# Substitutions in a minibinder against a Pseudomonas acetyltransferase

The target is a GNAT family N-acetyltransferase from Pseudomonas.

Target sequence: MLEGPSRPRGESNMPISNPRVLLVPLATPEEQAHCRSLRVQDDQLDFVATNAESLQEAAESPWCQPLAIRAADSGEMVGFLMHALDPDENSRWIYRLMIDQQYQGRGYGRAALRATVALLRDLPGGPGVALGVVPENTGARQLYAAEGFVETGEIIGRELVMRLSPA

Starting binder sequence: SVERDIERLMERVEAADEPWPLEEAMAEAYAILERHDVPEEEAKEKRRKFRRRVRVYRQYYYAYKER

All structures and binding outcomes described here come from computational prediction rather than measurement.

## Variant 1: E66→T

With E66→T in the binder's third helix, predicted binding is essentially unchanged from the starting design, our first reference. The glutamate rests against target T50, whereas the threonine only grazes target D46, and binder R67 loses its salt bridge to that aspartate. Neither lost contact seems to matter much, and the reference stays as it is.

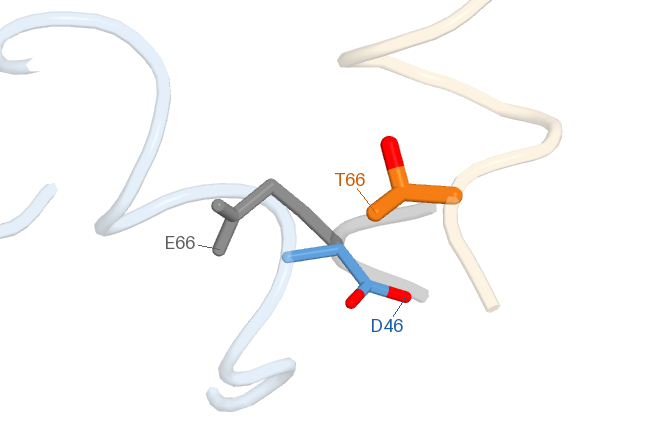
E66→T beside target D46, with the old binder laid onto the new pose, the old side chain in gray, the new one in orange and the target residue in blue. Throughout, dashed lines are the polar contacts of just the one model drawn; the text follows the consensus of the predictions, so the two can differ.

## Variant 2: R47→P and E66→R

Together, R47→P and E66→R are predicted to impair binding severely. In the reference, binder R47 forms a salt bridge with target D88 and binder E66 meets target T50; the variant cannot be placed reliably on the target. Proline may disrupt the third helix, but its effect cannot be separated from that of the charge reversal. Neither is kept.

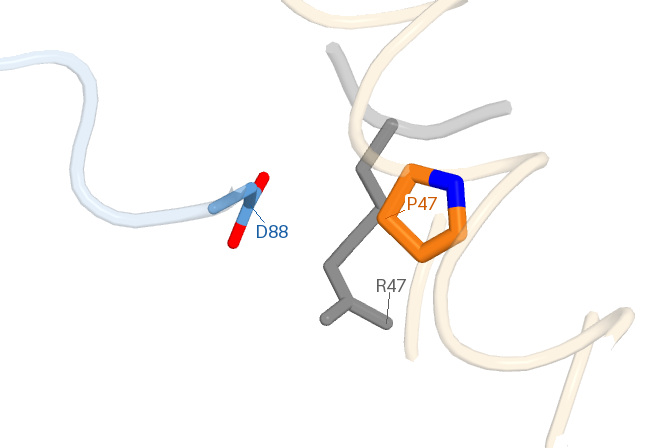
The binder's R47→P substitution, shown with target D88.

## Variant 3: E23→L

E23→L, in the binder's second helix, leaves predicted affinity about where it was. The glutamate just reaches target E60, and the leucine brushes both E60 and W63. Such glancing contact probably buries too little surface to reward a hydrophobic side chain, and the reference keeps E23.

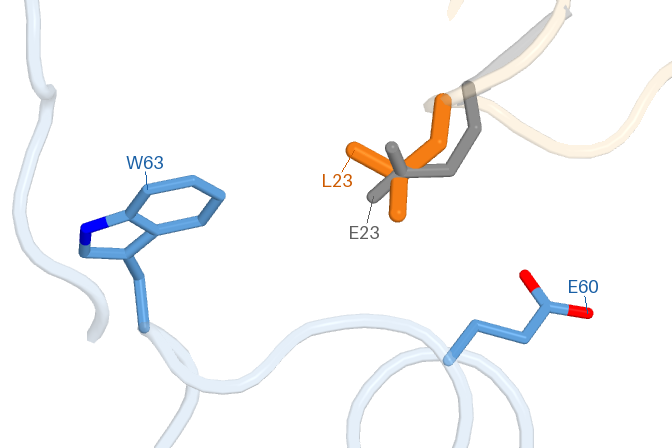
E23→L with target residues E60 and W63.

## Variant 4: R51→H

The R51→H variant is expected to be a much weaker binder and is set aside. From the third helix, the arginine lies against target P87 and forms salt bridges with the flanking D86 and D88. Histidine, which yields no dependable complex, is shorter and mostly neutral, so it plausibly suits this acidic loop less well.

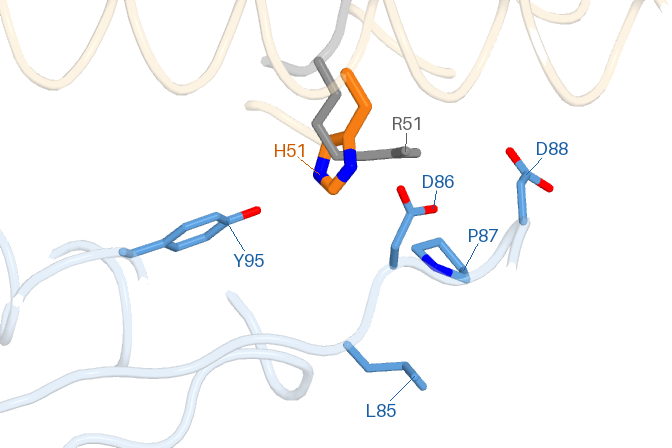
R51→H with target L85, D86, P87, D88 and Y95.

## Variant 5: K44→Y

K44→Y comes out far behind in the prediction and is dropped. The lysine, on the binder's third helix, only skims target D88, which hardly explains so large an effect, and the tyrosine variant has no trustworthy pose to inspect. Losing a positive charge or adding a bulky ring near the acidic loop could be responsible.

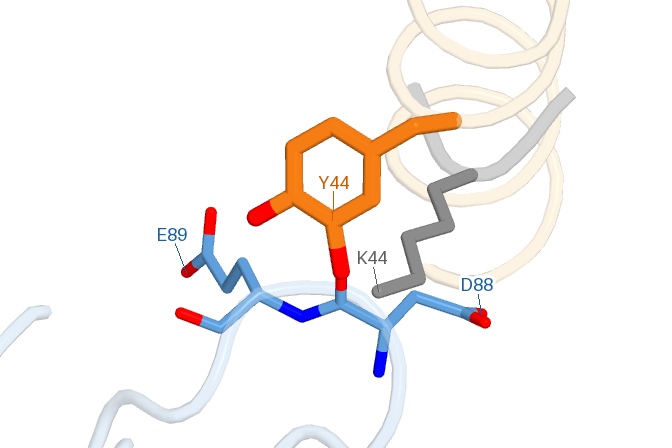
Binder substitution K44→Y, with target D88 and E89.

## Variant 6: R53→V

Predicted binding holds roughly steady with R53→V. At this third-helix position, arginine and valine both lean on target I156. Elsewhere, binder P21 gains contact with target E60, binder E66 leaves target T50, and binder E45 no longer sits near the like-charged target E154. The arginine appears dispensable, but without a gain the reference is retained.

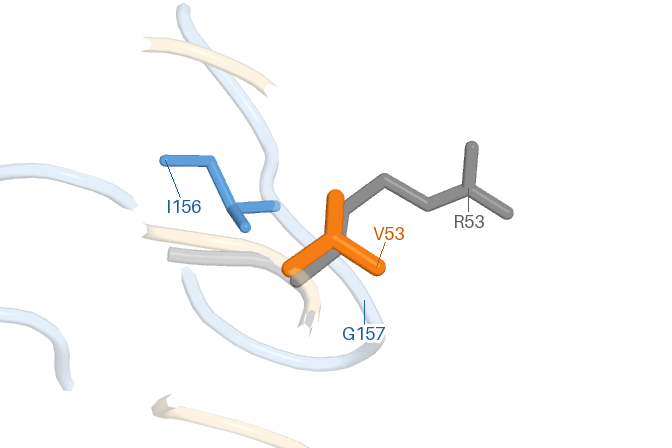
R53→V alongside target I156 and G157.

## Variant 7: Q59→W and R67→Y

When Q59→W is combined with R67→Y, predicted affinity decreases sharply. Binder Q59 had nestled against target A49, and the terminal R67 had paired with target D46; the new contacts cannot be assigned with confidence. Variant 1 loses that salt bridge harmlessly, which casts some suspicion on the bulky tryptophan, though neither substitution is tested alone. Both are discarded.

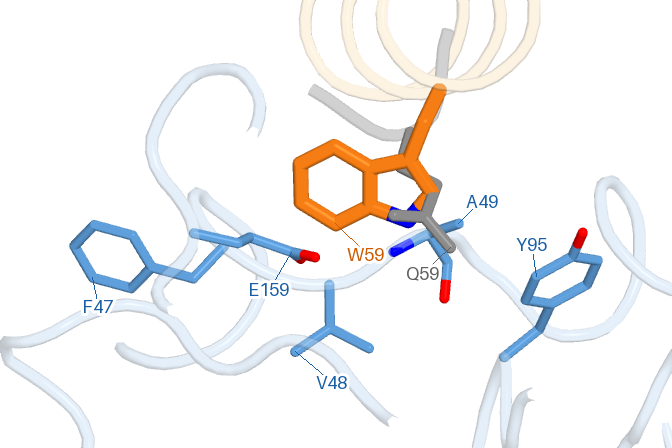
Q59→W with target F47, V48, A49, Y95 and E159.

## Variant 8: L22→V and K44→R

With L22→V and K44→R, predicted binding is improved, and this variant becomes the reference. In the second helix, binder L22 had no consistent partner, while valine lightly touches target E57. At binder position 44, arginine settles against target D88, which lysine had only skimmed, perhaps because its broad guanidinium group offers more surface.

The interface also shifts elsewhere. Binder P21 meets target E60, binder V56 meets target I156, and binder R51 gives up its salt bridges to target D86 and D88. The gain belongs to the pair, since neither substitution is isolated.

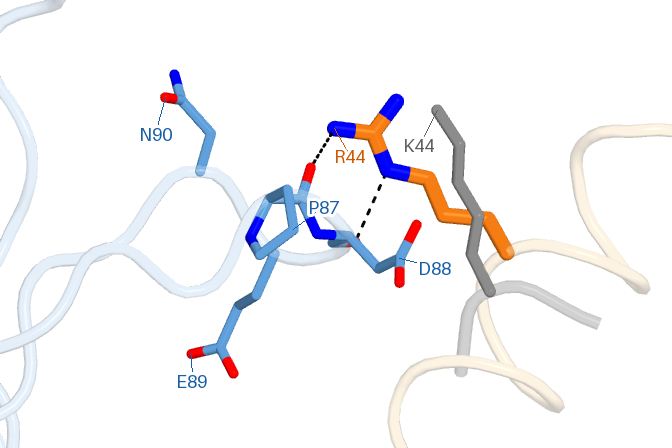
K44→R beside target P87, D88, E89 and N90.

## Variant 9: R44→H

R44→H greatly reduces predicted binding relative to the new reference. The arginine that lay against target D88 is gone, and no convincing pose emerges. As with tyrosine earlier, a largely uncharged ring seems a poor replacement for a long, flexible cation, so R44 stays.

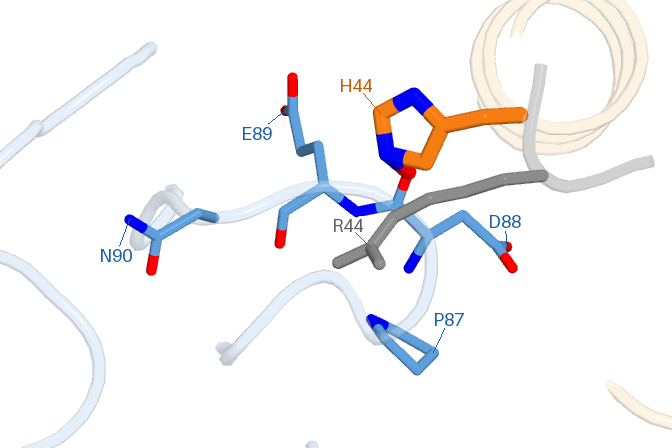
R44→H with the target segment from P87 to N90.

## Variant 10: R51→V

R51→V is predicted to impair binding heavily, leaving the binder's placement uncertain, and is not kept. In the current reference, binder R51 rests on target P87 without its earlier salt bridges, so those bridges cannot be the whole reason it matters. Valine may simply be too short to reach the loop, and its branched side chain is also less favorable in a helix.

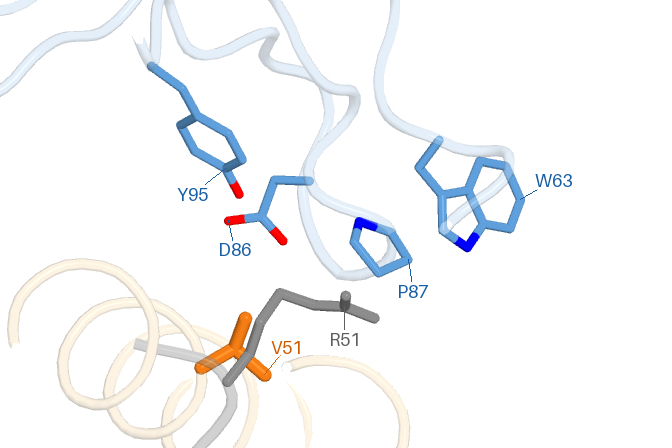
R51→V with target W63, D86, P87 and Y95.

## Variant 11: R47→G

The R47→G variant comes out about level in the prediction, and the reference stands. Glycine gives up the salt bridge to target D88 and retains only marginal contact, but binder Y30 now lies against D88 and hydrogen-bonds to it, possibly compensating. Losing the R47 side chain is therefore unlikely to explain variant 2 by itself.

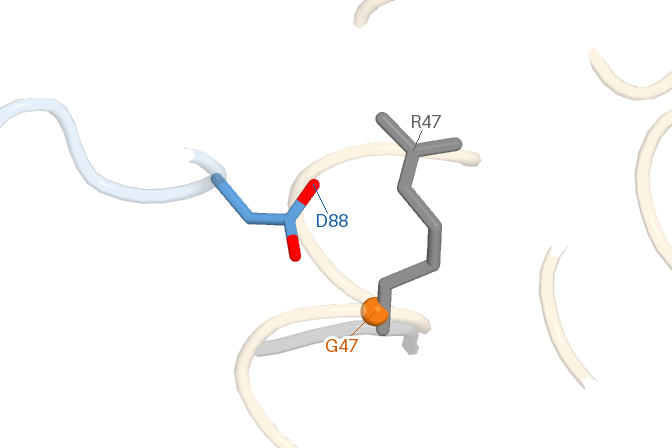
R47→G next to target D88.

## Variant 12: R51→V and R58→K

Pairing R51→V with R58→K gives what is expected to be a far weaker binder, and neither is carried forward. In the reference, binder R51 contacts target P87 and binder R58 forms a salt bridge with target E60. The variant has no reliable bound arrangement, but R51→V alone has the same effect, so we learn little about the lysine.

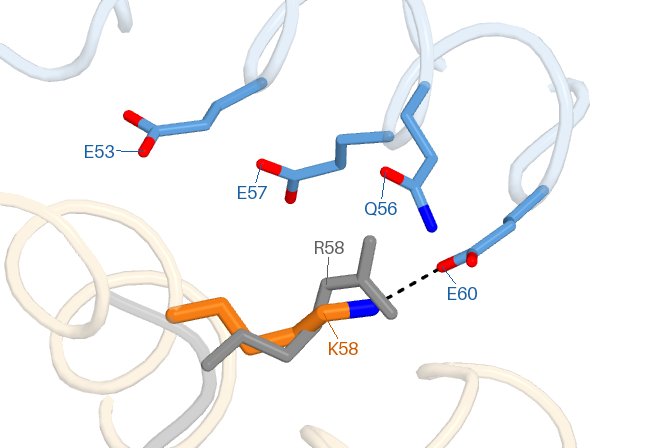
R58→K with target E53, Q56, E57 and E60.

## Variant 13: R44→L and R51→F

Predicted affinity falls steeply with R44→L and R51→F, so both arginines stay. Their contacts with target D88 and P87, respectively, give way to an unresolved interface. Hydrophobic side chains probably complement this acidic loop poorly, even though an aromatic ring can in principle stack on proline. How the loss divides between the substitutions is unknown.

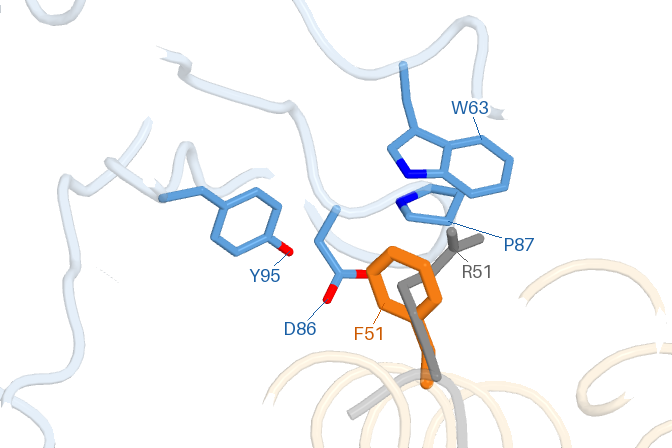
R51→F, shown with target W63, D86, P87 and Y95.

## Variant 14: E23→Y and R44→F

E23→Y with R44→F lands far behind the reference in the prediction and is set aside. In the reference, binder E23 touches and hydrogen-bonds to target S61, while binder R44 sits against target D88. The variant's pose is too uncertain to read. The result fits the other rings tried at position 44, although replacing E23 may contribute.

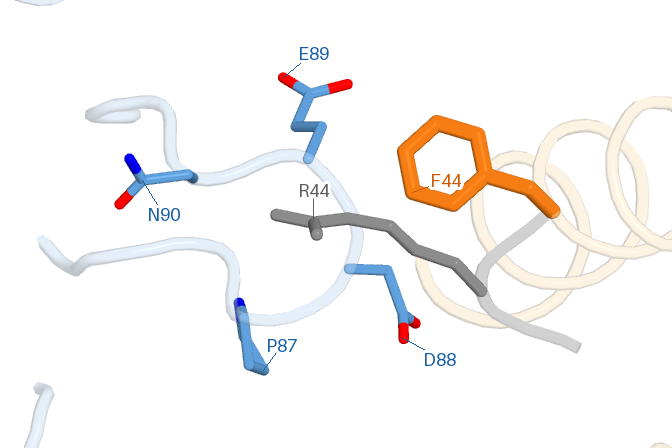
R44→F with target P87, D88, E89 and N90.

## Variant 15: R51→Q

With R51→Q, predicted binding is strongly reduced, and the reference is retained. Glutamine is polar, flexible and comfortable in a helix, yet no credible complex forms when it replaces the arginine on target P87. Taken with histidine and valine, this suggests that the position needs arginine's reach, its positive charge near the acidic loop, or both.

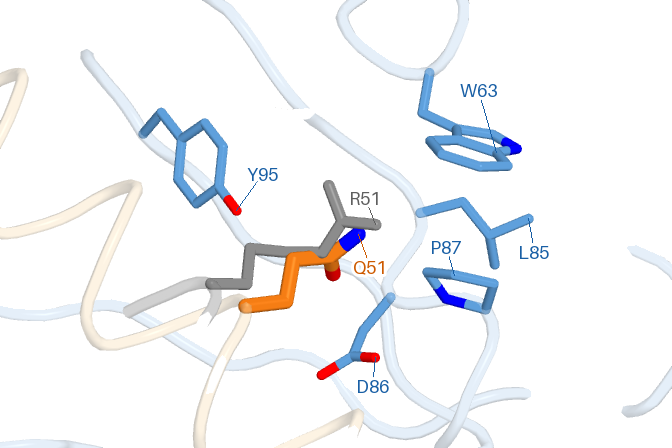
R51→Q with target W63, L85, D86, P87 and Y95.

## Variant 16: R53→E

R53→E increases predicted affinity, and the variant takes over as the reference. Binder R53 had no persistent target contact in the preceding reference, and the glutamate only grazes target I156. The gains appear further along the helix, where binder R58 lies against target E57, and binder Y60 contacts target V134 and hydrogen-bonds to target E159.

The effect thus looks indirect. A negative charge may ease repulsion within this arginine-rich helix, which would fit the lack of gain from neutral valine, although that was tried in an earlier background.

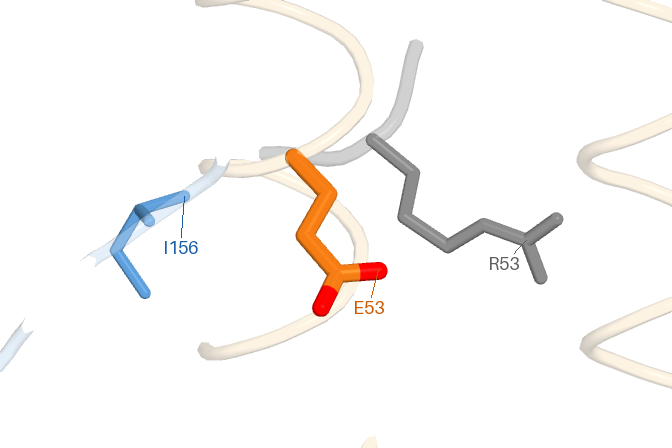
The binder's R53→E substitution near target I156.

## Variant 17: Y60→I

Y60→I is predicted to impair binding and is not adopted. The binder's tyrosine lies against target V48, V134 and E159 and hydrogen-bonds to the last, whereas isoleucine finds no lasting partner. Binder R58 also loses its contact with target E57. New contacts from binder V56 to target G157 and from binder R67 to target D46 apparently cannot make up for the ring's reach and its hydroxyl.

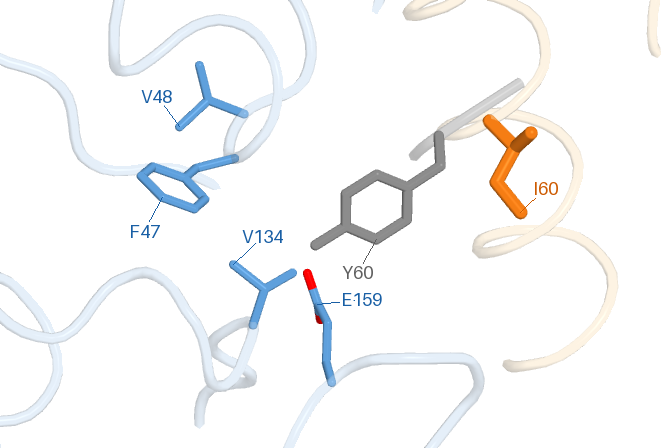
Y60→I with target F47, V48, V134 and E159.

## Variant 18: Y62→R

The Y62→R variant comes out ahead in the prediction and becomes the reference. Near the end of the binder's third helix, the tyrosine simply rested against target E53. Arginine forms a salt bridge with that glutamate and a hydrogen bond to the backbone of target V48. A charged hydrogen-bond donor appears to use this polar site more fully than the ring does.

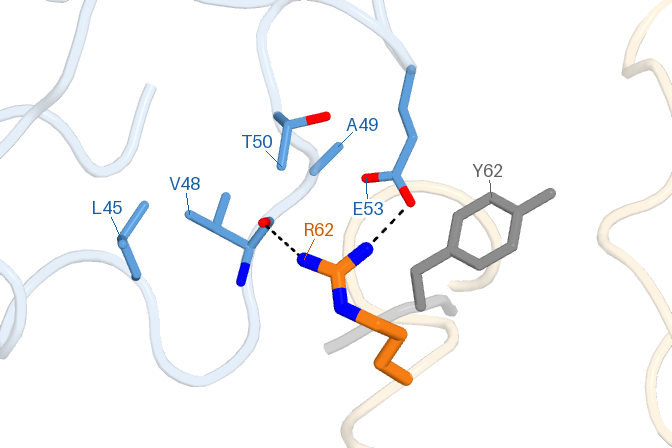
Y62→R with target L45, V48, A49, T50 and E53.

## The best design and what the target wants

The best design is variant 18, which carries L22→V, K44→R, R53→E and Y62→R. It is expected to be a much stronger binder than the starting design, and its interface is predicted with confidence.

Final binder sequence: SVERDIERLMERVEAADEPWPVEEAMAEAYAILERHDVPEEEAREKRRKFRREVRVYRQYYRAYKER

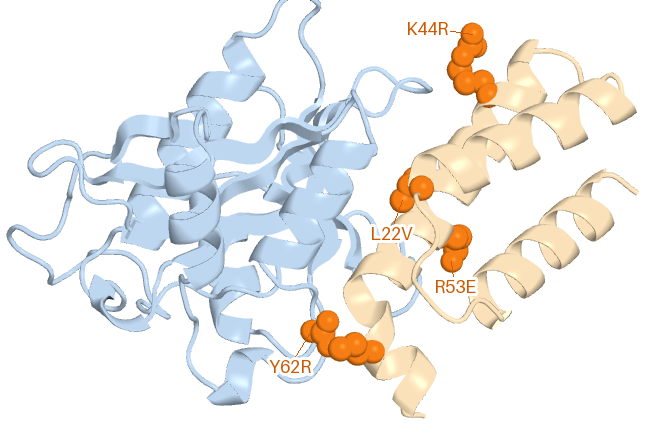
The whole final complex, with the target in pale blue, the binder in pale orange and the side chains that differ from the start as orange spheres.

The predictions favor a helix that presents long, positive side chains to the target's acidic surface. The clearest cases are binder R44 against target D88 and binder R51 against target P87. Position 44 accommodates lysine or arginine, while position 51 tolerates none of the replacements tried. Nearby, binder R48 and R52 form salt bridges with target E89 and E154, and binder R55 and R58 pair with target E57 and E60, respectively, although no variant tests these on their own.

Toward the binder's C terminus, the predictions favor tyrosine at position 60, where the ring lies among target F47, V48, V134 and R158 and the residue hydrogen-bonds to target E159. At binder position 62 they favor arginine, which links target E53 and the backbone of target V48.

Positive charge is not preferred everywhere: binder position 53 does best with glutamate, and positions 23, 47 and 66 each accept a quite different residue with little predicted change. What the predictions argue against is a ring at position 44, a shorter or neutral side chain at 51, and trading Y60 for a smaller aliphatic residue. Proline within the third helix and tryptophan at 59 also deserve caution, though each is seen only alongside another substitution.